A glutamate juts from one of the target's helices, a negative charge amid methionine, tyrosine and leucine side chains. The target is a DUF2384 domain-containing protein from Lacihabitans, and the binder is a nanobody. All structures and effects on binding here come from prediction, with nothing measured in a laboratory.

The target: MGLFVVEDVQYTYGSTPKERSVLDIIKSVREGMKYDSFANLSLKMPFTISEWSSFLHVSERTMLRYKNDNLSFDAAQTDKIYQLSMIYEKGLSVFGEKVYFDIWLNTQNVALGGLKPKELLDNSFGLGLVSDELIRIEHGVLA

The starting nanobody: QVQLVESGGGLVQPGRSLRLSCAASGYPVSFFTMAWYRQAPGKQRELVASITSGGRTNYADSVKGRFTISRDNGKNTVYLQMNSLKPEDTAVYYCNVELLDYWGQGTQVTVSS

The predicted pose of the binder on its target:
Amino acid sequence: MGLFVVEDVQYTYGSTPKERSVLDIIKSVREGMKYDSFANLSLKMPFTISEWSSFLHVSERTMLRYKNDNLSFDAAQTDKIYQLSMIYEKGLSVFGEKVYFDIWLNTQNVALGGLKPKELLDNSFGLGLVSDELIRIEHGVLA
Amino acid sequence: QVQLVESGGGLVQPGRSLRLSCAASGYPVSFFTMAWYRQAPGKQRELVASITSGGRTNYADSVKGRFTISRDNGKNTVYLQMNSLKPEDTAVYYCNVELLDYWGQGTQVTVSS
Repeated sequence: MGLFVVEDVQYTYGSTPKERSVLDIIKSVREGMKYDSFANLSLKMPFTISEWSSFLHVSERTMLRYKNDNLSFDAAQTDKIYQLSMIYEKGLSVFGEKVYFDIWLNTQNVALGGLKPKELLDNSFGLGLVSDELIRIEHGVLA
Repeated sequence: QVQLVESGGGLVQPGRSLRLSCAASGYPVSFFTMAWYRQAPGKQRELVASITSGGRTNYADSVKGRFTISRDNGKNTVYLQMNSLKPEDTAVYYCNVELLDYWGQGTQVTVSS
């Protein structure tokens, strides 16, 4: 009775709730987010269409075309929209109120090299810096 | 995209309990604030309870002490435990991902003798 039989999880991959959830993420990102879904979430976030265009690396003209035809964003764009949404949710949780977090996003921050946090959202390294700073605020503000 | 399916509604007597479930698919909802709303006939849809990604909860005054929202991120599911049900709780209950503005189709809860 070998440990190898017990530890052979490759045969059961995709069958647990956690593994099915990860595969659903991959599938959802590959399908792409429709513009109407993006438009709804963007109304709840403090970014202009120009800022979103910068975050997603598309022109405003391309954004207008997506809007007019309810096109789906590609996989990279959709992934970025979800990453920004998750960071925004984290910030709301940390600051407690939308107004406080939106002010923080638009205020020069010494811990971020004097930049506004929203200026860092156009690339994955910047997202990491903002995410790490939110975690530090959550865990270290009172310590 | 994200799909939300509510279940657990039904007809119950006053004073009894129900547990609603909201199963999400298409994306993990663990990162997002989840909410339950309800809409009675002829009334506006109202917030019942919400739970943040960090587990912080908020309740409408009319349900405080009677209802409990919870989440099981491993099952990508959110629950509403409804105790001491009153006829005034009769409504269609909707699950919602607040930031993404995704809604389920709703589950009917009817409290009557």

Numbering runs sequentially along each chain, without an antibody scheme. The glutamate is target E89. The binder's CDR1 reaches it and target I25, S28, Y82, S85 and M86, while CDR3 extends across to target L41, K44 and M45. Each mutant is made from and compared with the incumbent, the best design so far, beginning with this one.

Problem. Is G26R likely to gain or lose affinity for the target?

Solution. Likely neither; predicted affinity holds. G26 in CDR1 hydrogen-bonds through its backbone to target S28. Arginine gives up that bond and only grazes target D24 and S28, forming no salt bridge. The position seems to have room but gain nothing from it, so glycine stays.

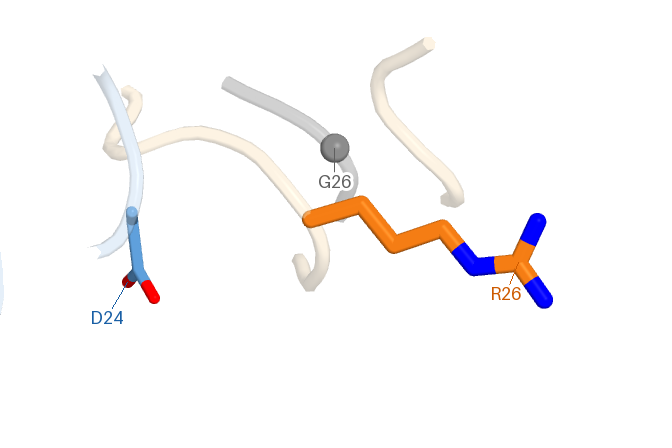
G26R beside target D24, with the old side chain gray, the new one orange and target residues blue. Throughout, dashed lines are the polar contacts of just the one model drawn; a bond that most other predictions lack is treated as absent in the text.

Problem. What's the verdict on F32R?

Solution. Unfavourable, with far weaker predicted binding. The ring of F32, in CDR1, rests against target S85, M86 and E89, and the mutant has no reliable placement. Arginine could in principle pair with E89, but a flexible, charged chain is probably a poor replacement for a flat, nonpolar ring.

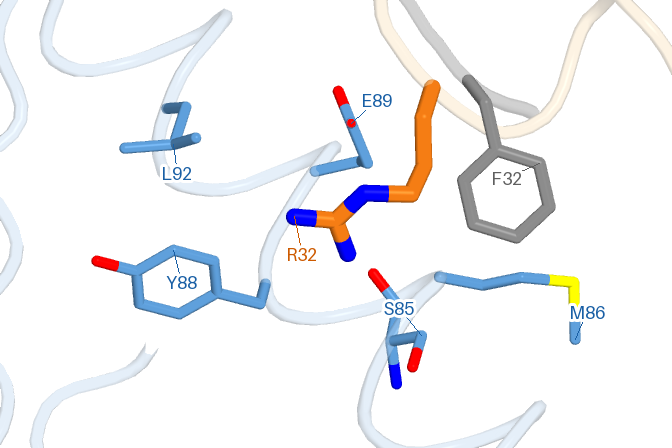
F32R laid onto the incumbent's pose, near target S85, M86 and E89.

Problem. In which direction does G26D+L100I push binding?

Solution. Steeply downward in the prediction, with no dependable complex. Aspartate brings negative charge near target D24, while isoleucine reshapes the CDR3 side chain that lies against target L41. Either could be responsible.

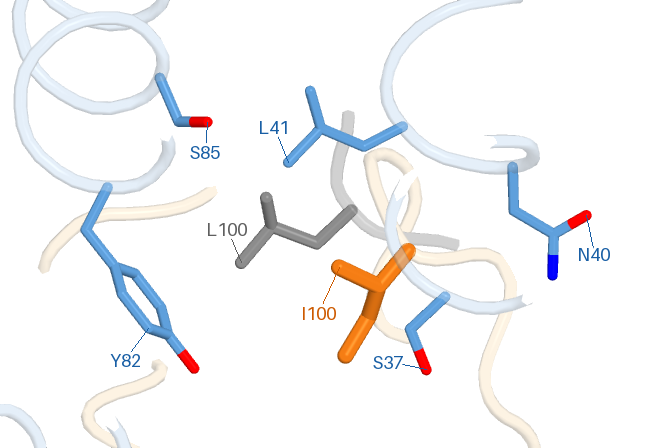
The L100I substitution near target N40, L41 and Y82.

Problem. Would Y27W+F32H strengthen the binder's grip?

Solution. No, the modelled grip is much weaker, and the pose is uncertain. Tryptophan enlarges the CDR1 ring that meets target I25 and Y82, and histidine puts a smaller, more polar ring by target M86. We cannot separate their effects.

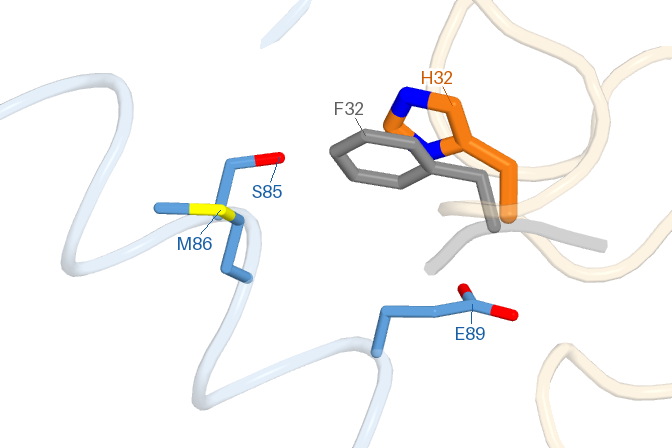
The F32H substitution with target S85, M86 and E89.

Problem. Assess whether F32L+E98G gains or loses affinity.

Solution. It is predicted to lose a great deal, and finds no settled pose. Leucine keeps position 32 nonpolar but lacks the flat ring. E98 in CDR3 bonds to target K44 through its backbone, which glycine retains, though added flexibility might loosen the loop. Both explanations remain open.

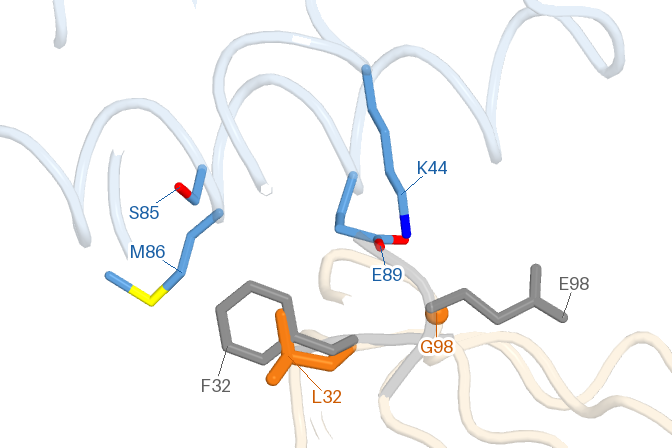
F32L+E98G laid onto the incumbent's pose, with target K44, S85, M86 and E89.

Problem. What's the verdict on G26Y+F32H?

Solution. Strongly unfavourable for predicted binding, with the docking unresolved. Tyrosine adds bulk beside target S28, and histidine again replaces the ring on target M86. F32H has now fared badly with two different partners, which casts suspicion on it without isolating it.

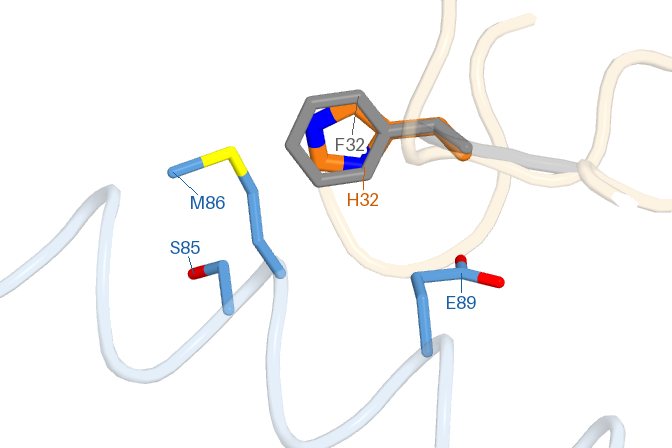
The F32H substitution laid onto the incumbent's pose, beside target S85, M86 and E89.

Problem. Which way does T33S push binding?

Solution. Downward, according to the prediction. T33 in CDR1 hydrogen-bonds to target E89 through both backbone and side chain. Serine keeps the hydroxyl, yet the complex becomes uncertain. Threonine's methyl group may help hold that hydroxyl or the local backbone in position.

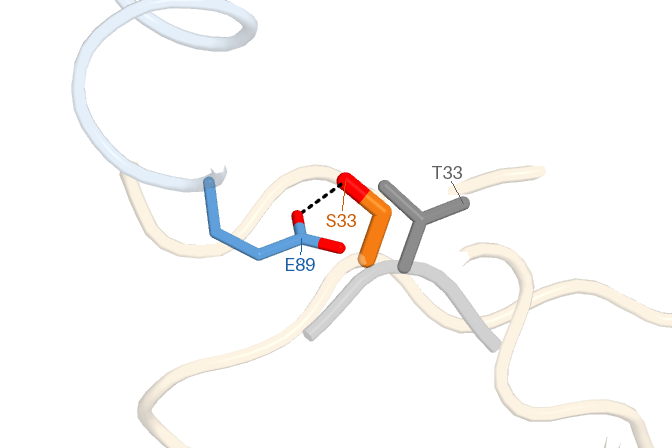
T33S next to target E89.

Problem. Would L100F tighten the grip on the target?

Solution. No, the expected grip weakens, and no trustworthy pose emerges. Phenylalanine is nonpolar like leucine, but its larger, rigid ring may not fit where leucine meets target L41. L100 stays.

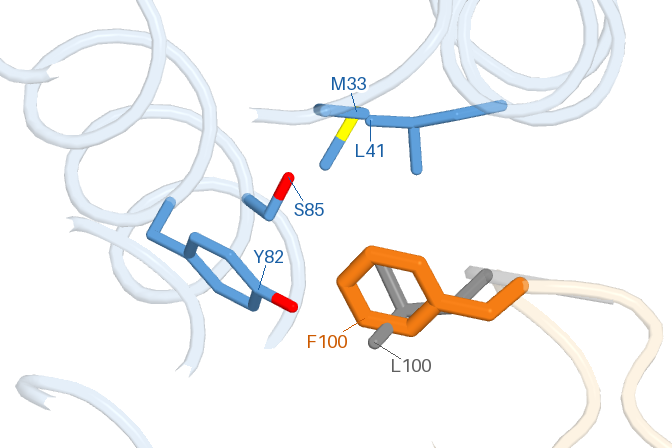
L100F among target M33, L41, Y82 and S85.

Problem. Is F32W+L100V likely to gain or lose affinity?

Solution. It is predicted to lose heavily, with no clear binding arrangement. Tryptophan may crowd target S85 and M86, while the shorter valine may fall short of target L41. Preserving chemical class at both positions is evidently not enough.

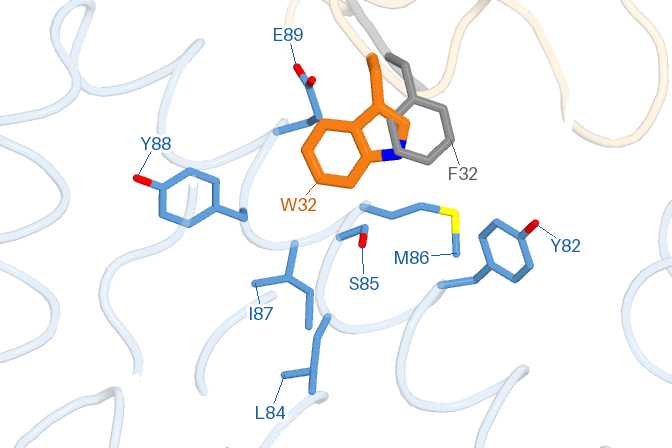
The F32W substitution laid onto the incumbent's pose, near target Y82, S85, M86 and E89.

Problem. What's the verdict on F32R+L99F?

Solution. Unfavourable, with much weaker computed binding and an unreliable pose. L99 in CDR3 nestles among target M45, S85, Y88 and E89, where a ring could be too large. But F32R alone causes a large loss, so we learn little about L99F. The starting design remains the incumbent.

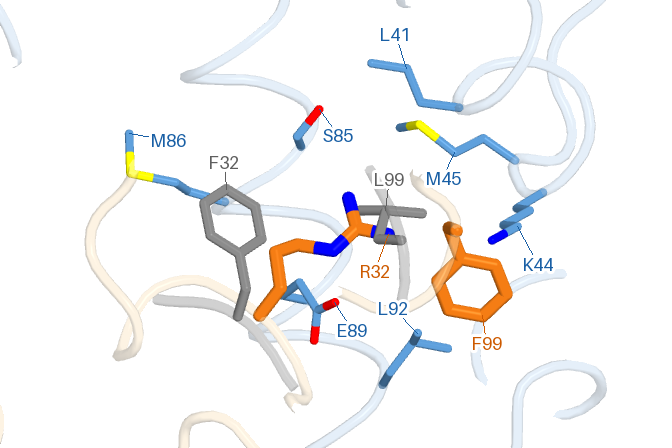
F32R+L99F laid onto the incumbent's pose, near target M45, S85, M86 and E89.

Problem. In which direction does R56N+E98W push binding?

Solution. Upward, in the prediction. R56 in CDR2 has no lasting contact, whereas asparagine hydrogen-bonds to the backbone of target S93, and binder G54 also bonds to S93. Tryptophan at binder position 98 keeps the backbone bond to target K44 and adds packing against target K44, L92 and K98. Lysine has a long hydrocarbon stem, which suits a broad aromatic ring.

Binder L99 also gains target L41 and K44 while leaving Y88, and binder F32 loses target M86. Either substitution may contribute to the gain, and both enter the new incumbent.

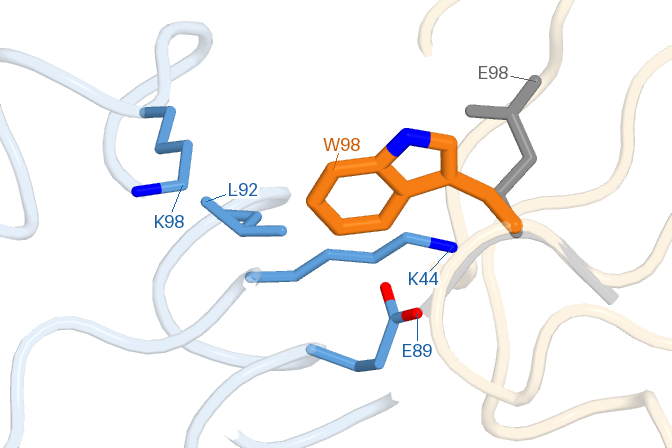
The E98W substitution with target K44, E89, L92 and K98.

Problem. Would T33V strengthen the grip?

Solution. No, the predicted grip is far weaker, with no convincing pose. Valine has threonine's shape but lacks the hydroxyl that bonds to target E89. This incumbent appears to depend on that bond, and T33 stays.

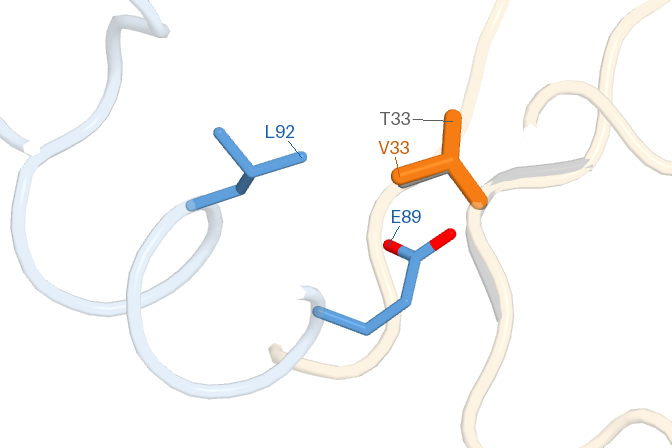
T33V laid onto the incumbent's pose, beside target E89 and L92.

Problem. Assess whether P28L gains or loses affinity.

Solution. It is predicted to gain. In CDR1, proline touches target S21 and I25, while leucine lies against D24 and I25. Neighbouring binder Y27 leaves target I25, S28 and Y82 to rest on R20 and S21, adding a backbone hydrogen bond to S21. Removing proline's constraint plausibly lets the loop resettle while keeping a nonpolar side chain on I25. L28 is carried forward.

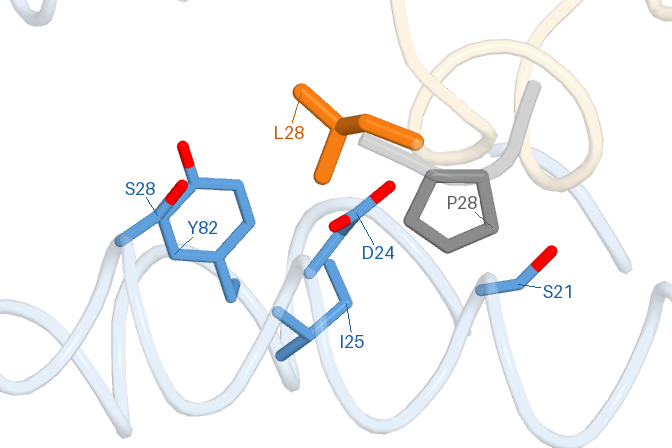
P28L with target S21, D24, I25, S28 and Y82.

Problem. What's the verdict on F31W+G54T?

Solution. Unfavourable, with weaker predicted binding. At CDR1 position 31, tryptophan keeps phenylalanine's contacts with target I25 and M86 but loses S21. In CDR2, glycine merely brushes target S93, whereas threonine hydrogen-bonds to it and touches target K90. However, the binder shifts, and its Y27 loses packing on target R20 and S21 and a backbone bond to D24. Bulk added at either position may cost more than the new contacts return.

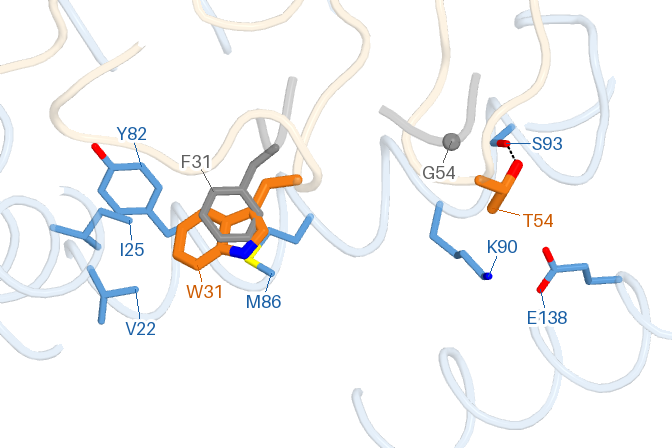
F31W+G54T near target I25, M86, K90 and S93.

Problem. Which way does G26S push binding?

Solution. Upward, in the modelled complex. Glycine now only skims target D24, and serine forms a hydrogen bond to it, with no other contacts changing. A short hydroxyl-bearing side chain seems well placed for this aspartate. The earlier arginine made no such bond, though it was tried on a different incumbent. S26 is carried forward.

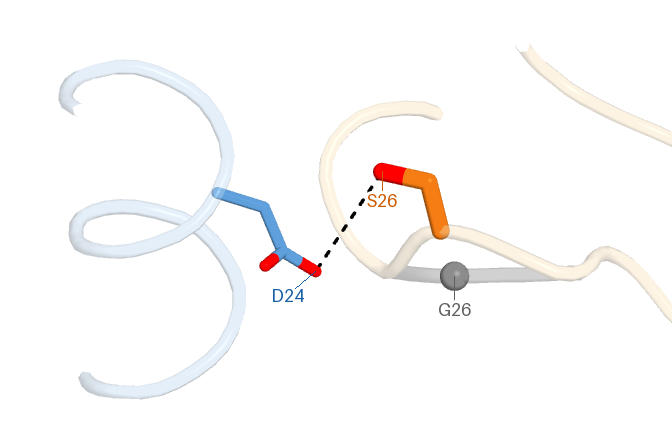
G26S beside target D24.

Problem. Would T33V strengthen the grip of this incumbent?

Solution. No, predicted binding stays roughly where it is. Valine loses the side-chain hydrogen bond to target E89 but keeps the backbone bond and lies against the glutamate. Binder F32 trades target S85 for M86, binder L99 gains E89, and binder T52 and N56 each lose a contact with target S93.

The same substitution fared far worse before P28L and G26S, which suggests that a better-anchored CDR1 can spare the hydroxyl. Threonine is retained.

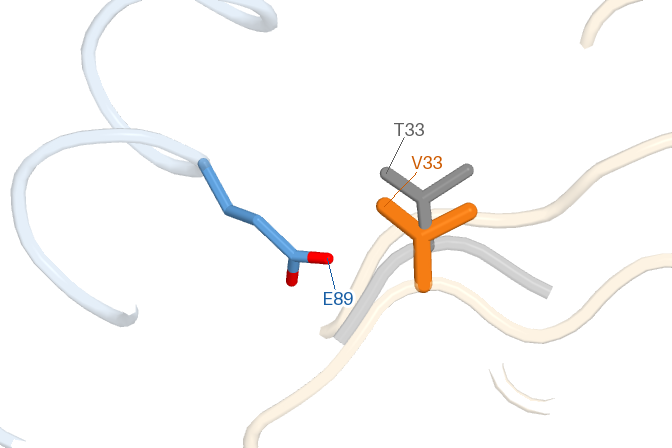
T33V against target E89.

Problem. Is T33Y likely to gain or lose affinity?

Solution. Likely neither; computed affinity holds. Tyrosine keeps the main-chain bond to target E89, covers E89 and S93, and hydrogen-bonds to the backbones of both. Meanwhile binder T52 and N56 lose contacts with S93, and binder W98 loses target K98. The ring seems to displace about as much as it adds, so the incumbent stands.

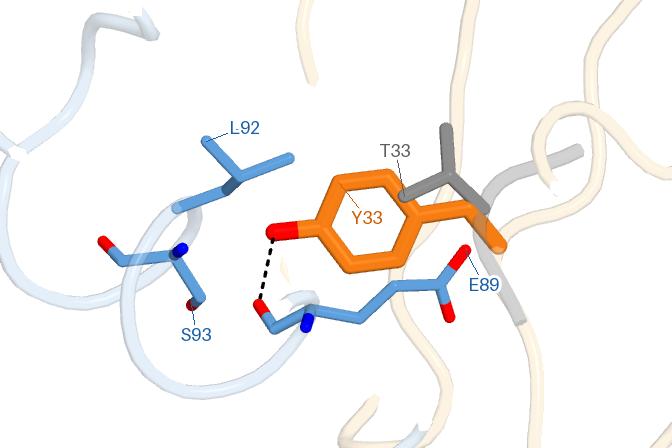
T33Y with target E89, L92 and S93.

Problem. What's the verdict on L28P+N56R?

Solution. Unfavourable, with far weaker predicted binding. Both substitutions restore starting residues. Proline touches target S21, D24 and I25, but binder Y27 loses its packing on target R20 and S21 and its backbone bond to S21. Arginine keeps the bond to the target S93 backbone and also reaches V94 and G96, so its contacts do not explain the drop. The Y27 losses undo what came with P28L and point toward proline, though the pair cannot prove it.

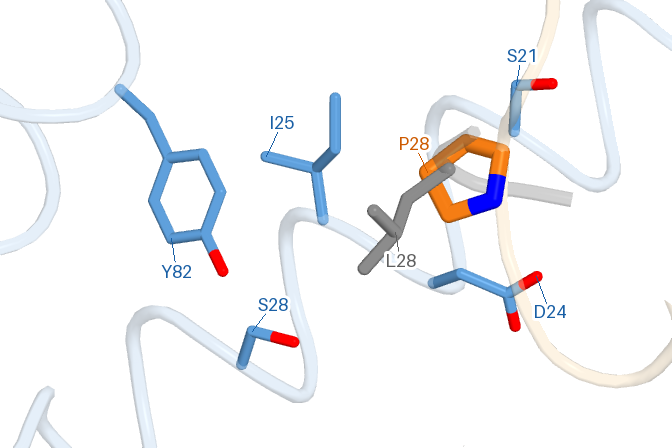
The L28P substitution with target S21, D24, I25, S28 and Y82.

The best design overall is the incumbent carrying G26S+P28L+R56N+E98W. It has a confidently modelled interface and is predicted to bind far better than the start.

Its sequence: QVQLVESGGGLVQPGRSLRLSCAASSYLVSFFTMAWYRQAPGKQRELVASITSGGNTNYADSVKGRFTISRDNGKNTVYLQMNSLKPEDTAVYYCNVWLLDYWGQGTQVTVSS

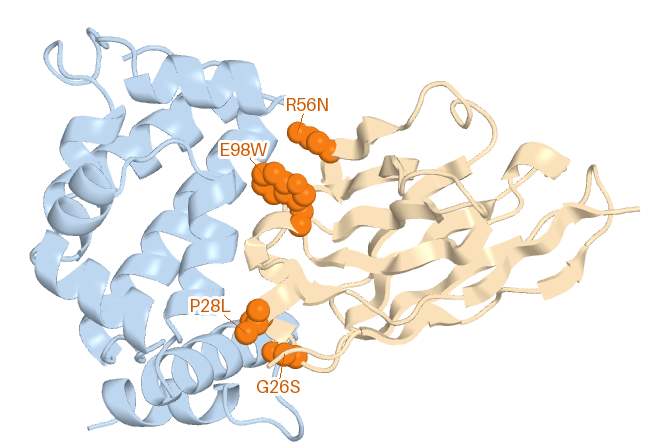
The final complex, with the target pale blue, the binder pale orange and side chains that differ from the start as orange spheres.

What does this target want from a binder? Along target R20 to I25, the predictions favour a small hydrogen-bonding side chain at binder position 26 for D24, and leucine at 28 on I25, with Y27 settled against R20 and S21. In the middle they favour keeping F31 against target I25 and M86, and F32 against target Y82, S85 and E89. Binder position 33 supplies a backbone bond to E89. Threonine is the safest choice there, although valine and tyrosine are tolerated in the final background.

On the other side, the predictions favour N56 bonding to the target S93 backbone together with a broad aromatic ring at binder position 98, spread over target K44, Y88, L92 and K98. Binder L99 provides nonpolar packing on target L41 and M45, and binder D101 forms a salt bridge with target K44.

They disfavour replacing F32, since every mutant that does so fares much worse, though only arginine is tested alone. They also argue against proline at 28, serine at 33, phenylalanine at 100, and enlarging 31 and 54 together. A new contact appears most useful when it leaves the neighbouring contacts intact or gives them better partners.